The binder covers a mostly helical surface of a bromodomain-containing protein from an insect of the Endopterygota. Nonpolar side chains run through this surface toward the end of the target chain, with polar and acidic loop residues along its edge. No binding measurements were made, so every structure and outcome here is a computer model's prediction.

Target sequence: MSKRRRTSSITSKSQEDDSLDSLEASTSSGPTMRKRKRHQDPVELIQQLYDMVRNHKKKDGSLLCDTFIRIPKRRQEPGYYDVVSNPIDLLKVQQKLRTDEYENVDELQSDIELLVNNTKSFYKRTSQEHKDASELWELFISTKNNSTTAAIKNFSS

Starting 67-residue minibinder: PLSGKELHEKFQKKYGPKMSLLNLVVRAYQYAKTIPPEERRAFKAYMMKEILKKLKEEEEEARRANQ

Predicted structure:
């Protein structure tokens, strides 16, 4: 994991590209967008996509992702672990980001999908948790699609 | 210097022939930085065609799913 990150972000060729990409400073449209100048790098794109989703606020101002940070403890929801065979939460996703365990966006997408499907498997369709999981998935896919459009545009220039 | 097609073949050997659209674009960008500057234009031109082809394919799949 750390070997891949060093290869993708600090390899012998990245020094030349980093100096050419010195436009990373402060021209973005928002505070979370400053890393967009480096999202052509797979590692930085994965982190940026996660951050955009993680920081998304619902209409009431609360963070959509707050429900998904930590799965219920076994003591609190013992039935959860009987229904969900492969538990995951956003703390785990964040840990994998920090340790460079994701090689590409598809791997991040798989973990987000697992989290969403786990939530939908345990909670009733009418529950807020189920509704928030659906919103999370739609947000992730929409954000990924926007990043794809931007990446194509940047590659073509 | 290698042609865009030859570079694409090397790219596919390194990353595999099948990947999502976003992964394809990101890997193509990353790969372009590893090849000599004189070959980058040919690679980018070829890959742009592949990227647009895949984009069109995904749009068609989305249309069929709505039927």

The binder meets the target mainly through its second and third helices. Each trial makes one edit to the current lead, which at first is the starting design.

Q: Is binding predicted to be lost with K44W?

A: Yes, predicted binding declines sharply. K44, in the binder's third helix, lies against the target's F155 and hydrogen-bonds to the backbone of F155 and S157. With tryptophan there, the model cannot place the binder reliably, so the new contacts are unknown. A large, rigid ring may be a poor substitute for a flexible chain.

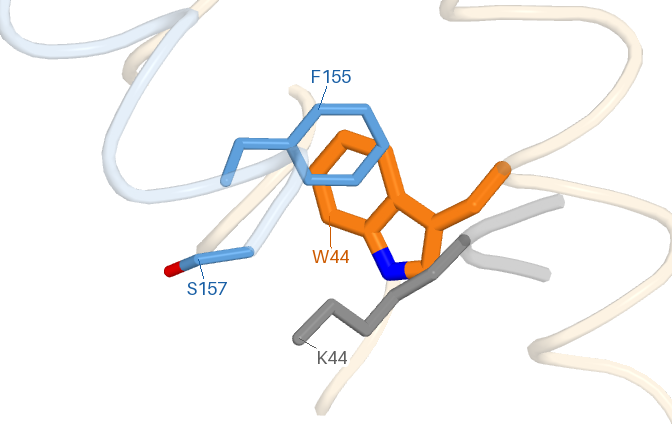
K44W beside target F155 and S157, with the old side chain in gray, the new one in orange and target residues in blue. These views use one predicted model apiece and draw its polar contacts as dashes; the description keeps to bonds found in a majority of the models.

Q: Could A62Q weaken the interaction with the target?

A: Unlikely; it should stay similar. Position 62 is far along the binder's third helix, and neither alanine nor glutamine makes lasting contact with the target. Both suit a helix, which may be all this position requires. The edit is not kept.

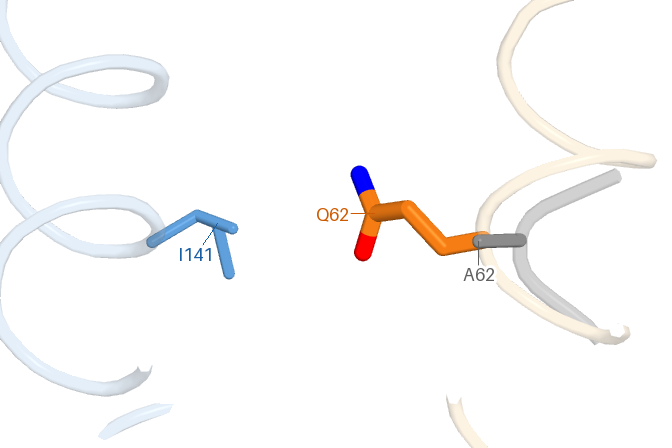
A62Q near target I141, with the old binder laid onto the new pose.

Q: Is the K44Q variant expected to bind more tightly than the current lead?

A: No, about as tightly. Glutamine gives up lysine's hydrogen bonds to the target backbone but still rests against target F155. This suggests that those bonds are dispensable here when a fairly long, flexible, polar side chain stays in place. The lead keeps K44.

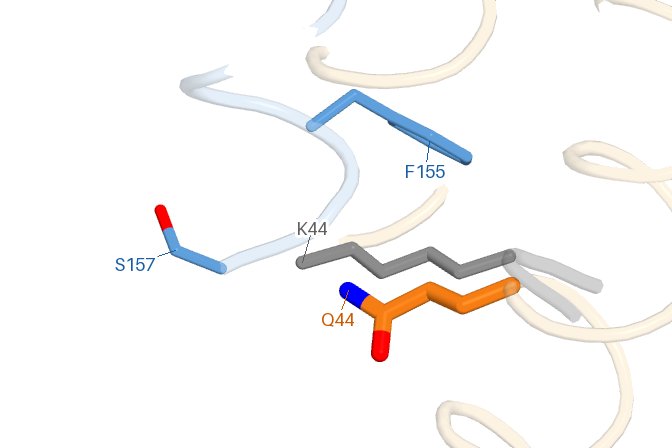
K44Q with target F155 and S157.

Q: True or false: N23R would boost the binder's predicted affinity.

A: False; predicted affinity goes down. N23, in the binder's second helix, sits against target N104. Arginine keeps that contact and adds a salt bridge to target D41, but the pose shifts and binder Y29 parts from target Q40. The new charge pair apparently does not repay the cost of accommodating a longer side chain.

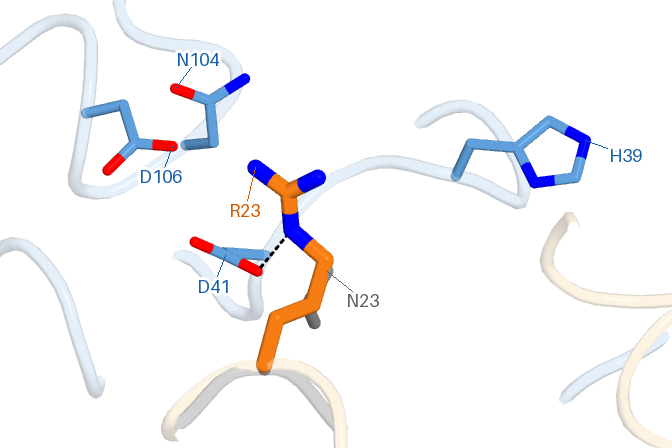
N23R with target H39, D41, N104 and D106, the old binder laid onto the new pose.

Q: Say whether Y29N hurts or helps binding in the model.

A: It helps. Tyrosine, in the binder's second helix, touches target Q40 and F155, while the smaller asparagine touches only F155. No added contact accounts for the gain, though the aromatic ring may be an awkward fit here. Y29N is carried forward into the current lead.

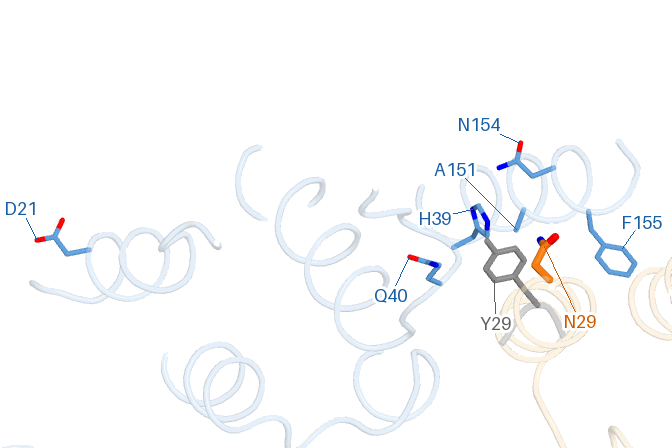
Y29N with target Q40, A151, N154 and F155 among the residues drawn.

Q: Does the model have binding lost with F43I?

A: No, predicted binding is preserved. In the current lead, F43 on the third helix leans on target F155, and isoleucine no longer reaches it consistently. Other binder residues also surround F155, which may be why this contact can be spared. The edit is not adopted.

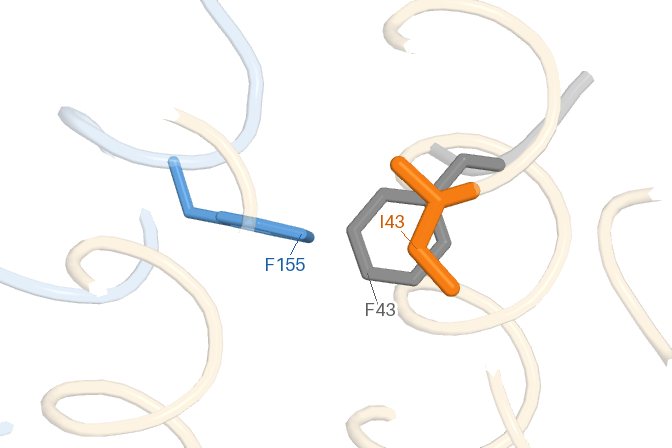
F43I next to target F155.

Q: Could V26F weaken the interaction with the target?

A: Yes, it likely weakens it. V26, in the binder's second helix, only grazes target L45, whereas phenylalanine presses against both P42 and L45. The pose shifts, and binder N29 gains a hydrogen bond to the backbone of target A151. Despite the extra contact, the ring seems to displace the binder from a better position.

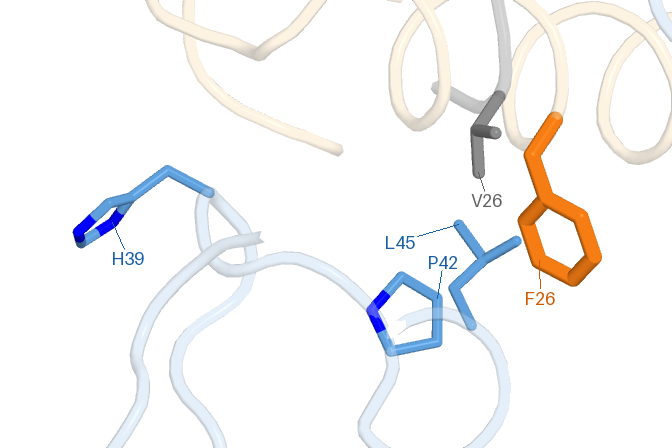
V26F with target H39, P42 and L45.

Q: Is the L55K variant predicted to bind more tightly than the current lead?

A: Yes, more tightly. Leucine at this third-helix position has no persistent contact with the target, and lysine just brushes target I152. So faint a touch does not explain the gain, although a charged side chain may suit a spot at the interface's edge better than a greasy one. The current lead now carries Y29N+L55K.

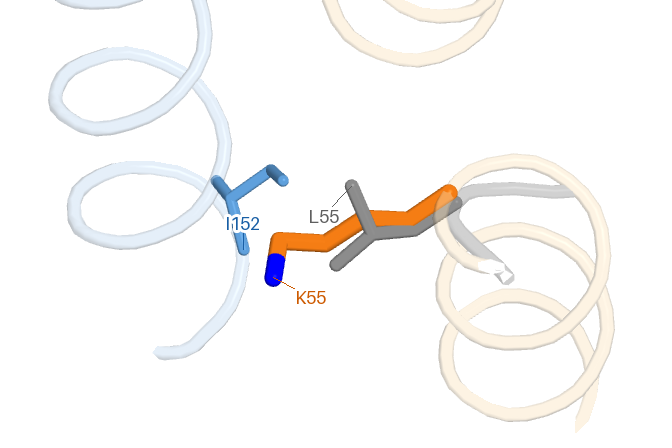
L55K near target I152.

Q: True or false: K44F would raise the modelled affinity for the target.

A: False; modelled affinity falls. Phenylalanine lies against target F155 and S156 but cannot make lysine's hydrogen bonds to the backbone. Meanwhile, binder F43 loses target F155 and binder M48 loses target S156. Since glutamine is tolerated without those bonds, the likelier problem is a stiff ring crowding its neighbors.

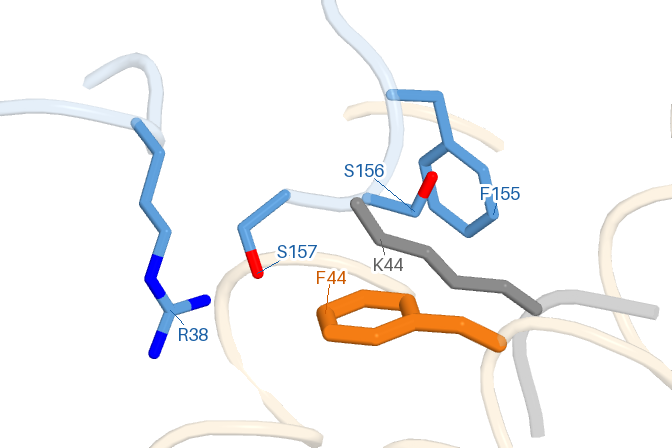
K44F with target R38, F155, S156 and S157.

Q: Say whether A28W is expected to hurt or help binding.

A: It hurts badly. Alanine, in the binder's second helix, sits against target F155. Tryptophan does too, and binder S20 even gains a backbone hydrogen bond to target D106, so the contacts do not explain the drop. A spot filled by a methyl group may simply lack room for so large a ring.

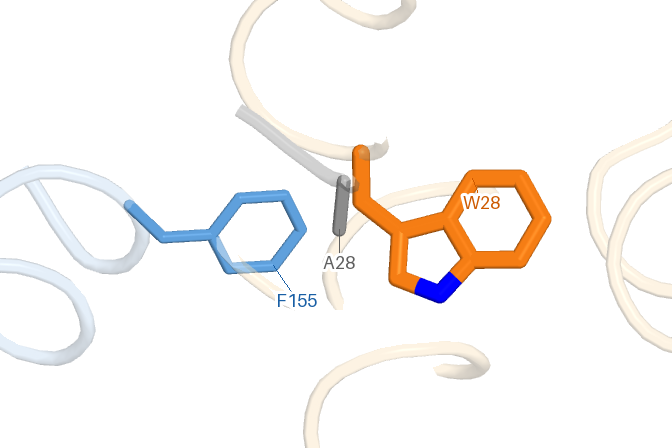
A28W beside target F155, with the old binder laid onto the new pose.

Q: Is any predicted binding lost with I51V?

A: No, it holds about level. I51, in the binder's third helix, touches target I152 and F155. Valine, one carbon shorter, keeps only I152. As with F43I, a contact at the fringe of the cluster around F155 appears expendable. I51 stays in the lead.

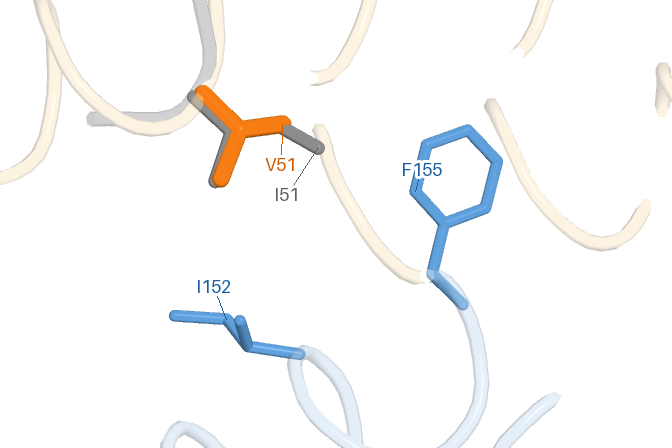
I51V with target I152 and F155.

Q: Could Q30R weaken the binder's hold on the target?

A: Yes, the model expects a weaker hold. Q30, in the binder's second helix, rests on target P42. Arginine leaves that proline and makes only glancing contact with target E16, while binder N29 picks up a hydrogen bond to target N154. Giving up settled packing for a faint touch on an acidic residue looks like a poor exchange.

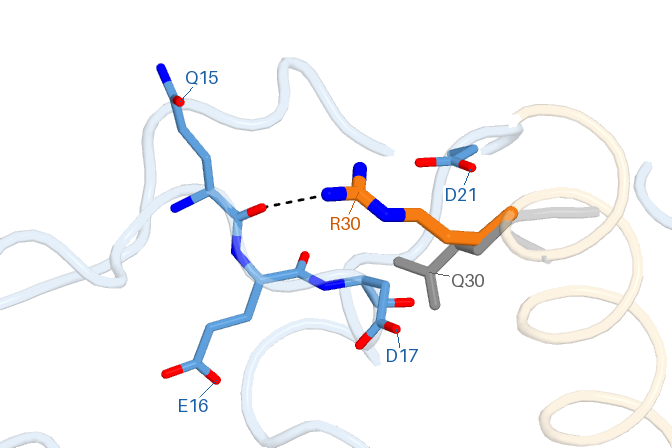
Q30R with target Q15, E16, D17 and D21, the old binder laid onto the new pose.

Q: Should the K44P variant bind more tightly than the current lead?

A: No, it is predicted to bind less tightly. Proline still touches target F155, but the hydrogen bonds to the backbone of F155 and S157 are gone. It is short and rigid and has no backbone NH, so it may also strain the binder's third helix.

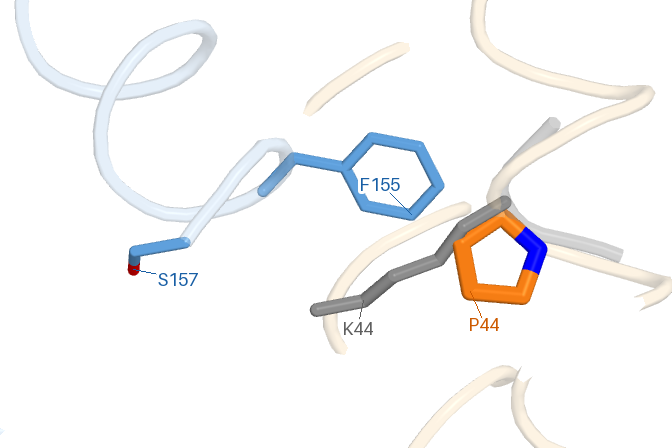
K44P with target F155 and S157.

Q: True or false: N29M would boost predicted affinity.

A: False; predicted affinity stays level. Methionine keeps asparagine's contact with target F155 and reaches target Q40, as tyrosine did, while binder F43 slips off F155. Touching Q40 is therefore probably not what held tyrosine back, and its bulky ring is the better suspect. N29 remains in the lead.

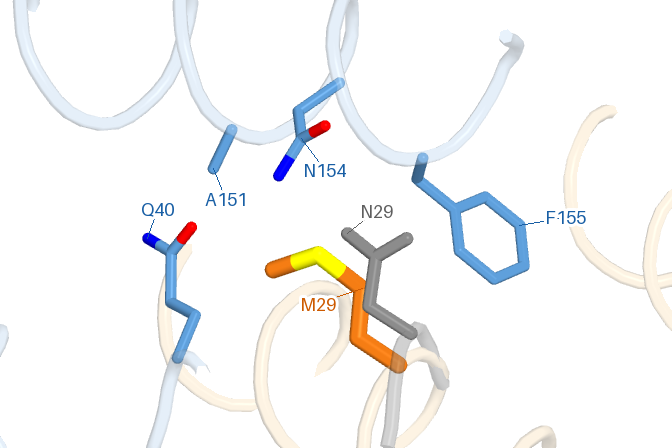
N29M with target Q40, A151, N154 and F155.

Q: Say whether N23R hurts or helps modelled binding now that the lead carries Y29N+L55K.

A: It hurts, this time severely. Arginine leaves target N104, forms a salt bridge with D41 and hydrogen-bonds to the backbone of H39. Elsewhere, binder V26 gains contact with target L45, and binder R27 and N29 gain hydrogen bonds to the target's Q40 backbone and N154, respectively. However, binder S20 loses its hydrogen bond to target D106. The new contacts seem not to make up for disturbing the fit along the target's loop from N104 to D106.

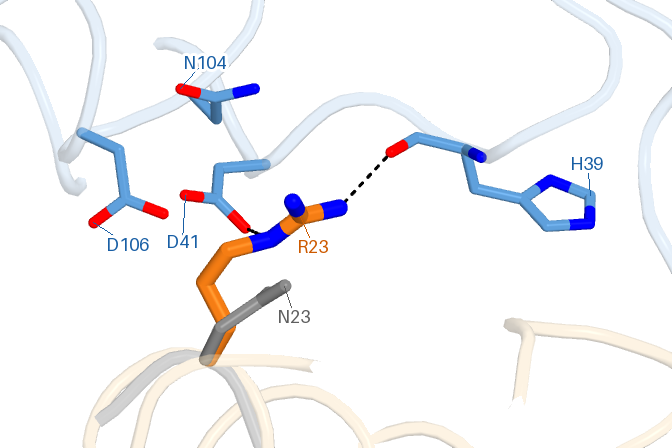
N23R with target H39, D41, N104 and D106, the old binder laid onto the new pose.

Q: Is binding expected to be lost with N23Y?

A: Yes, predicted binding falls steeply. Tyrosine trades asparagine's contact with target N104 for packing against D41 and P42. The pose shifts, and the hydrogen bond from binder S20 to target D106 again disappears. Arginine and tyrosine differ in chemistry but are both large, which points to size as the trouble at position 23.

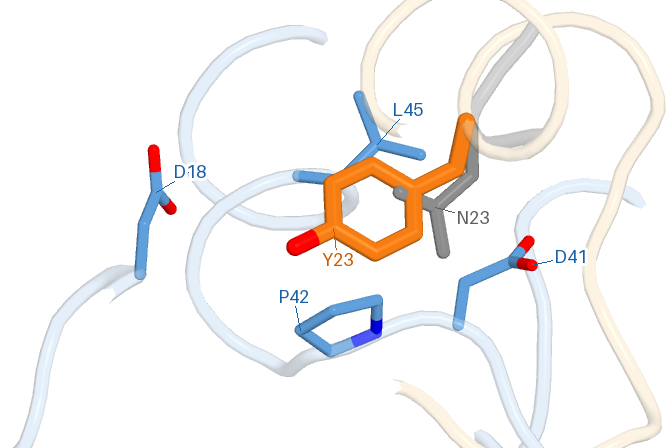
N23Y with target D18, D41, P42 and L45.

Q: Could S20N weaken the interaction with the target?

A: Yes, it likely weakens it greatly. S20, in the loop just before the binder's second helix, hydrogen-bonds to target D106, while asparagine merely lies against it. Binder V26 gains contact with target L45, and binder M48 loses target S156. Serine's short hydroxyl appears to meet the carboxylate in a way that the longer amide cannot.

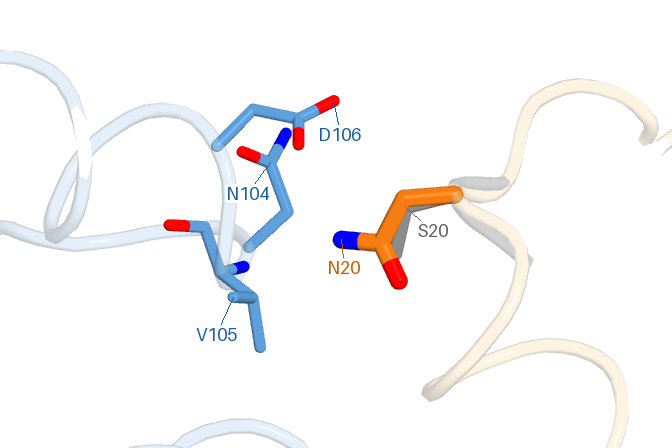
S20N with target N104, V105 and D106, the old binder laid onto the new pose.

Q: In the model, does the K44N variant bind more tightly than the current lead?

A: No, less tightly. Asparagine stays against target F155 but loses the hydrogen bonds to the target backbone, and binder F43 also loses F155. Glutamine, one carbon longer, is tolerated without those bonds, so length and helix preference may matter, though that trial uses an earlier lead.

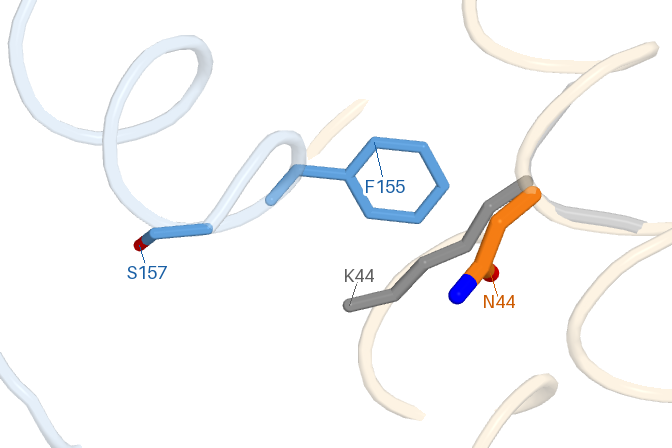
K44N with target F155 and S157.

Q: True or false: L22E would boost the binder's computed affinity.

A: False; computed affinity drops a long way. L22, in the binder's second helix, nestles among target L45, V105, K144, S147 and T148. Glutamate keeps all of these but S147 and hydrogen-bonds to T148, while binder N29 gains a hydrogen bond to target N154. Burying a charge against leucine and valine probably costs far more than those bonds return.

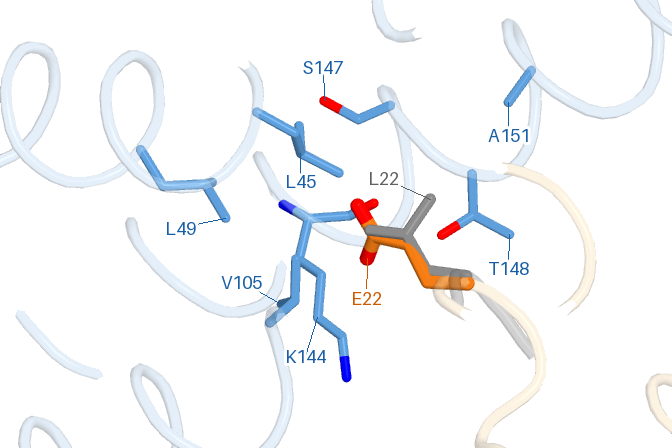
L22E with target L45, L49, V105, K144, S147, T148 and A151.

The best design overall carries Y29N+L55K. It is predicted to bind far better than the starting design, and the model is confident of its interface.

Final sequence: PLSGKELHEKFQKKYGPKMSLLNLVVRANQYAKTIPPEERRAFKAYMMKEILKKKKEEEEEARRANQ

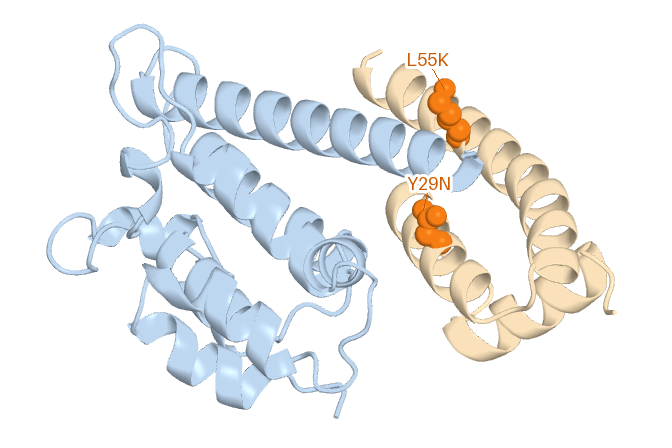
The whole final complex, with the target in pale blue, the binder in pale orange and the side chains that differ from the start as orange spheres.

For this target, the predictions favor a binder that fills the pocket by target L45, V105 and T148 with a nonpolar side chain such as L22, and keeps S20 hydrogen-bonded to target D106. Along the second helix they favor compact residues: N23 against target N104, V26 by P42 and A28 against F155. Glutamine is preferred to arginine at position 30, and asparagine or methionine appears to suit position 29 better than tyrosine. Binder L21, V25, M47 and M48 add nonpolar packing along the target's last helix, and K33 hydrogen-bonds to target Q40, but none of these is tested.

On the third helix, the predictions favor a long, flexible, polar residue at position 44, lysine or glutamine, and lysine over leucine at 55. Positions 43 and 51 each tolerate a smaller nonpolar residue. The changes to avoid are a negative charge at 22, large side chains at 23, 26 or 28, loss of the serine at 20, and aromatic rings, proline or asparagine at 44. In these models, a new salt bridge or hydrogen bond is no guarantee of improvement when it comes at the expense of the existing fit.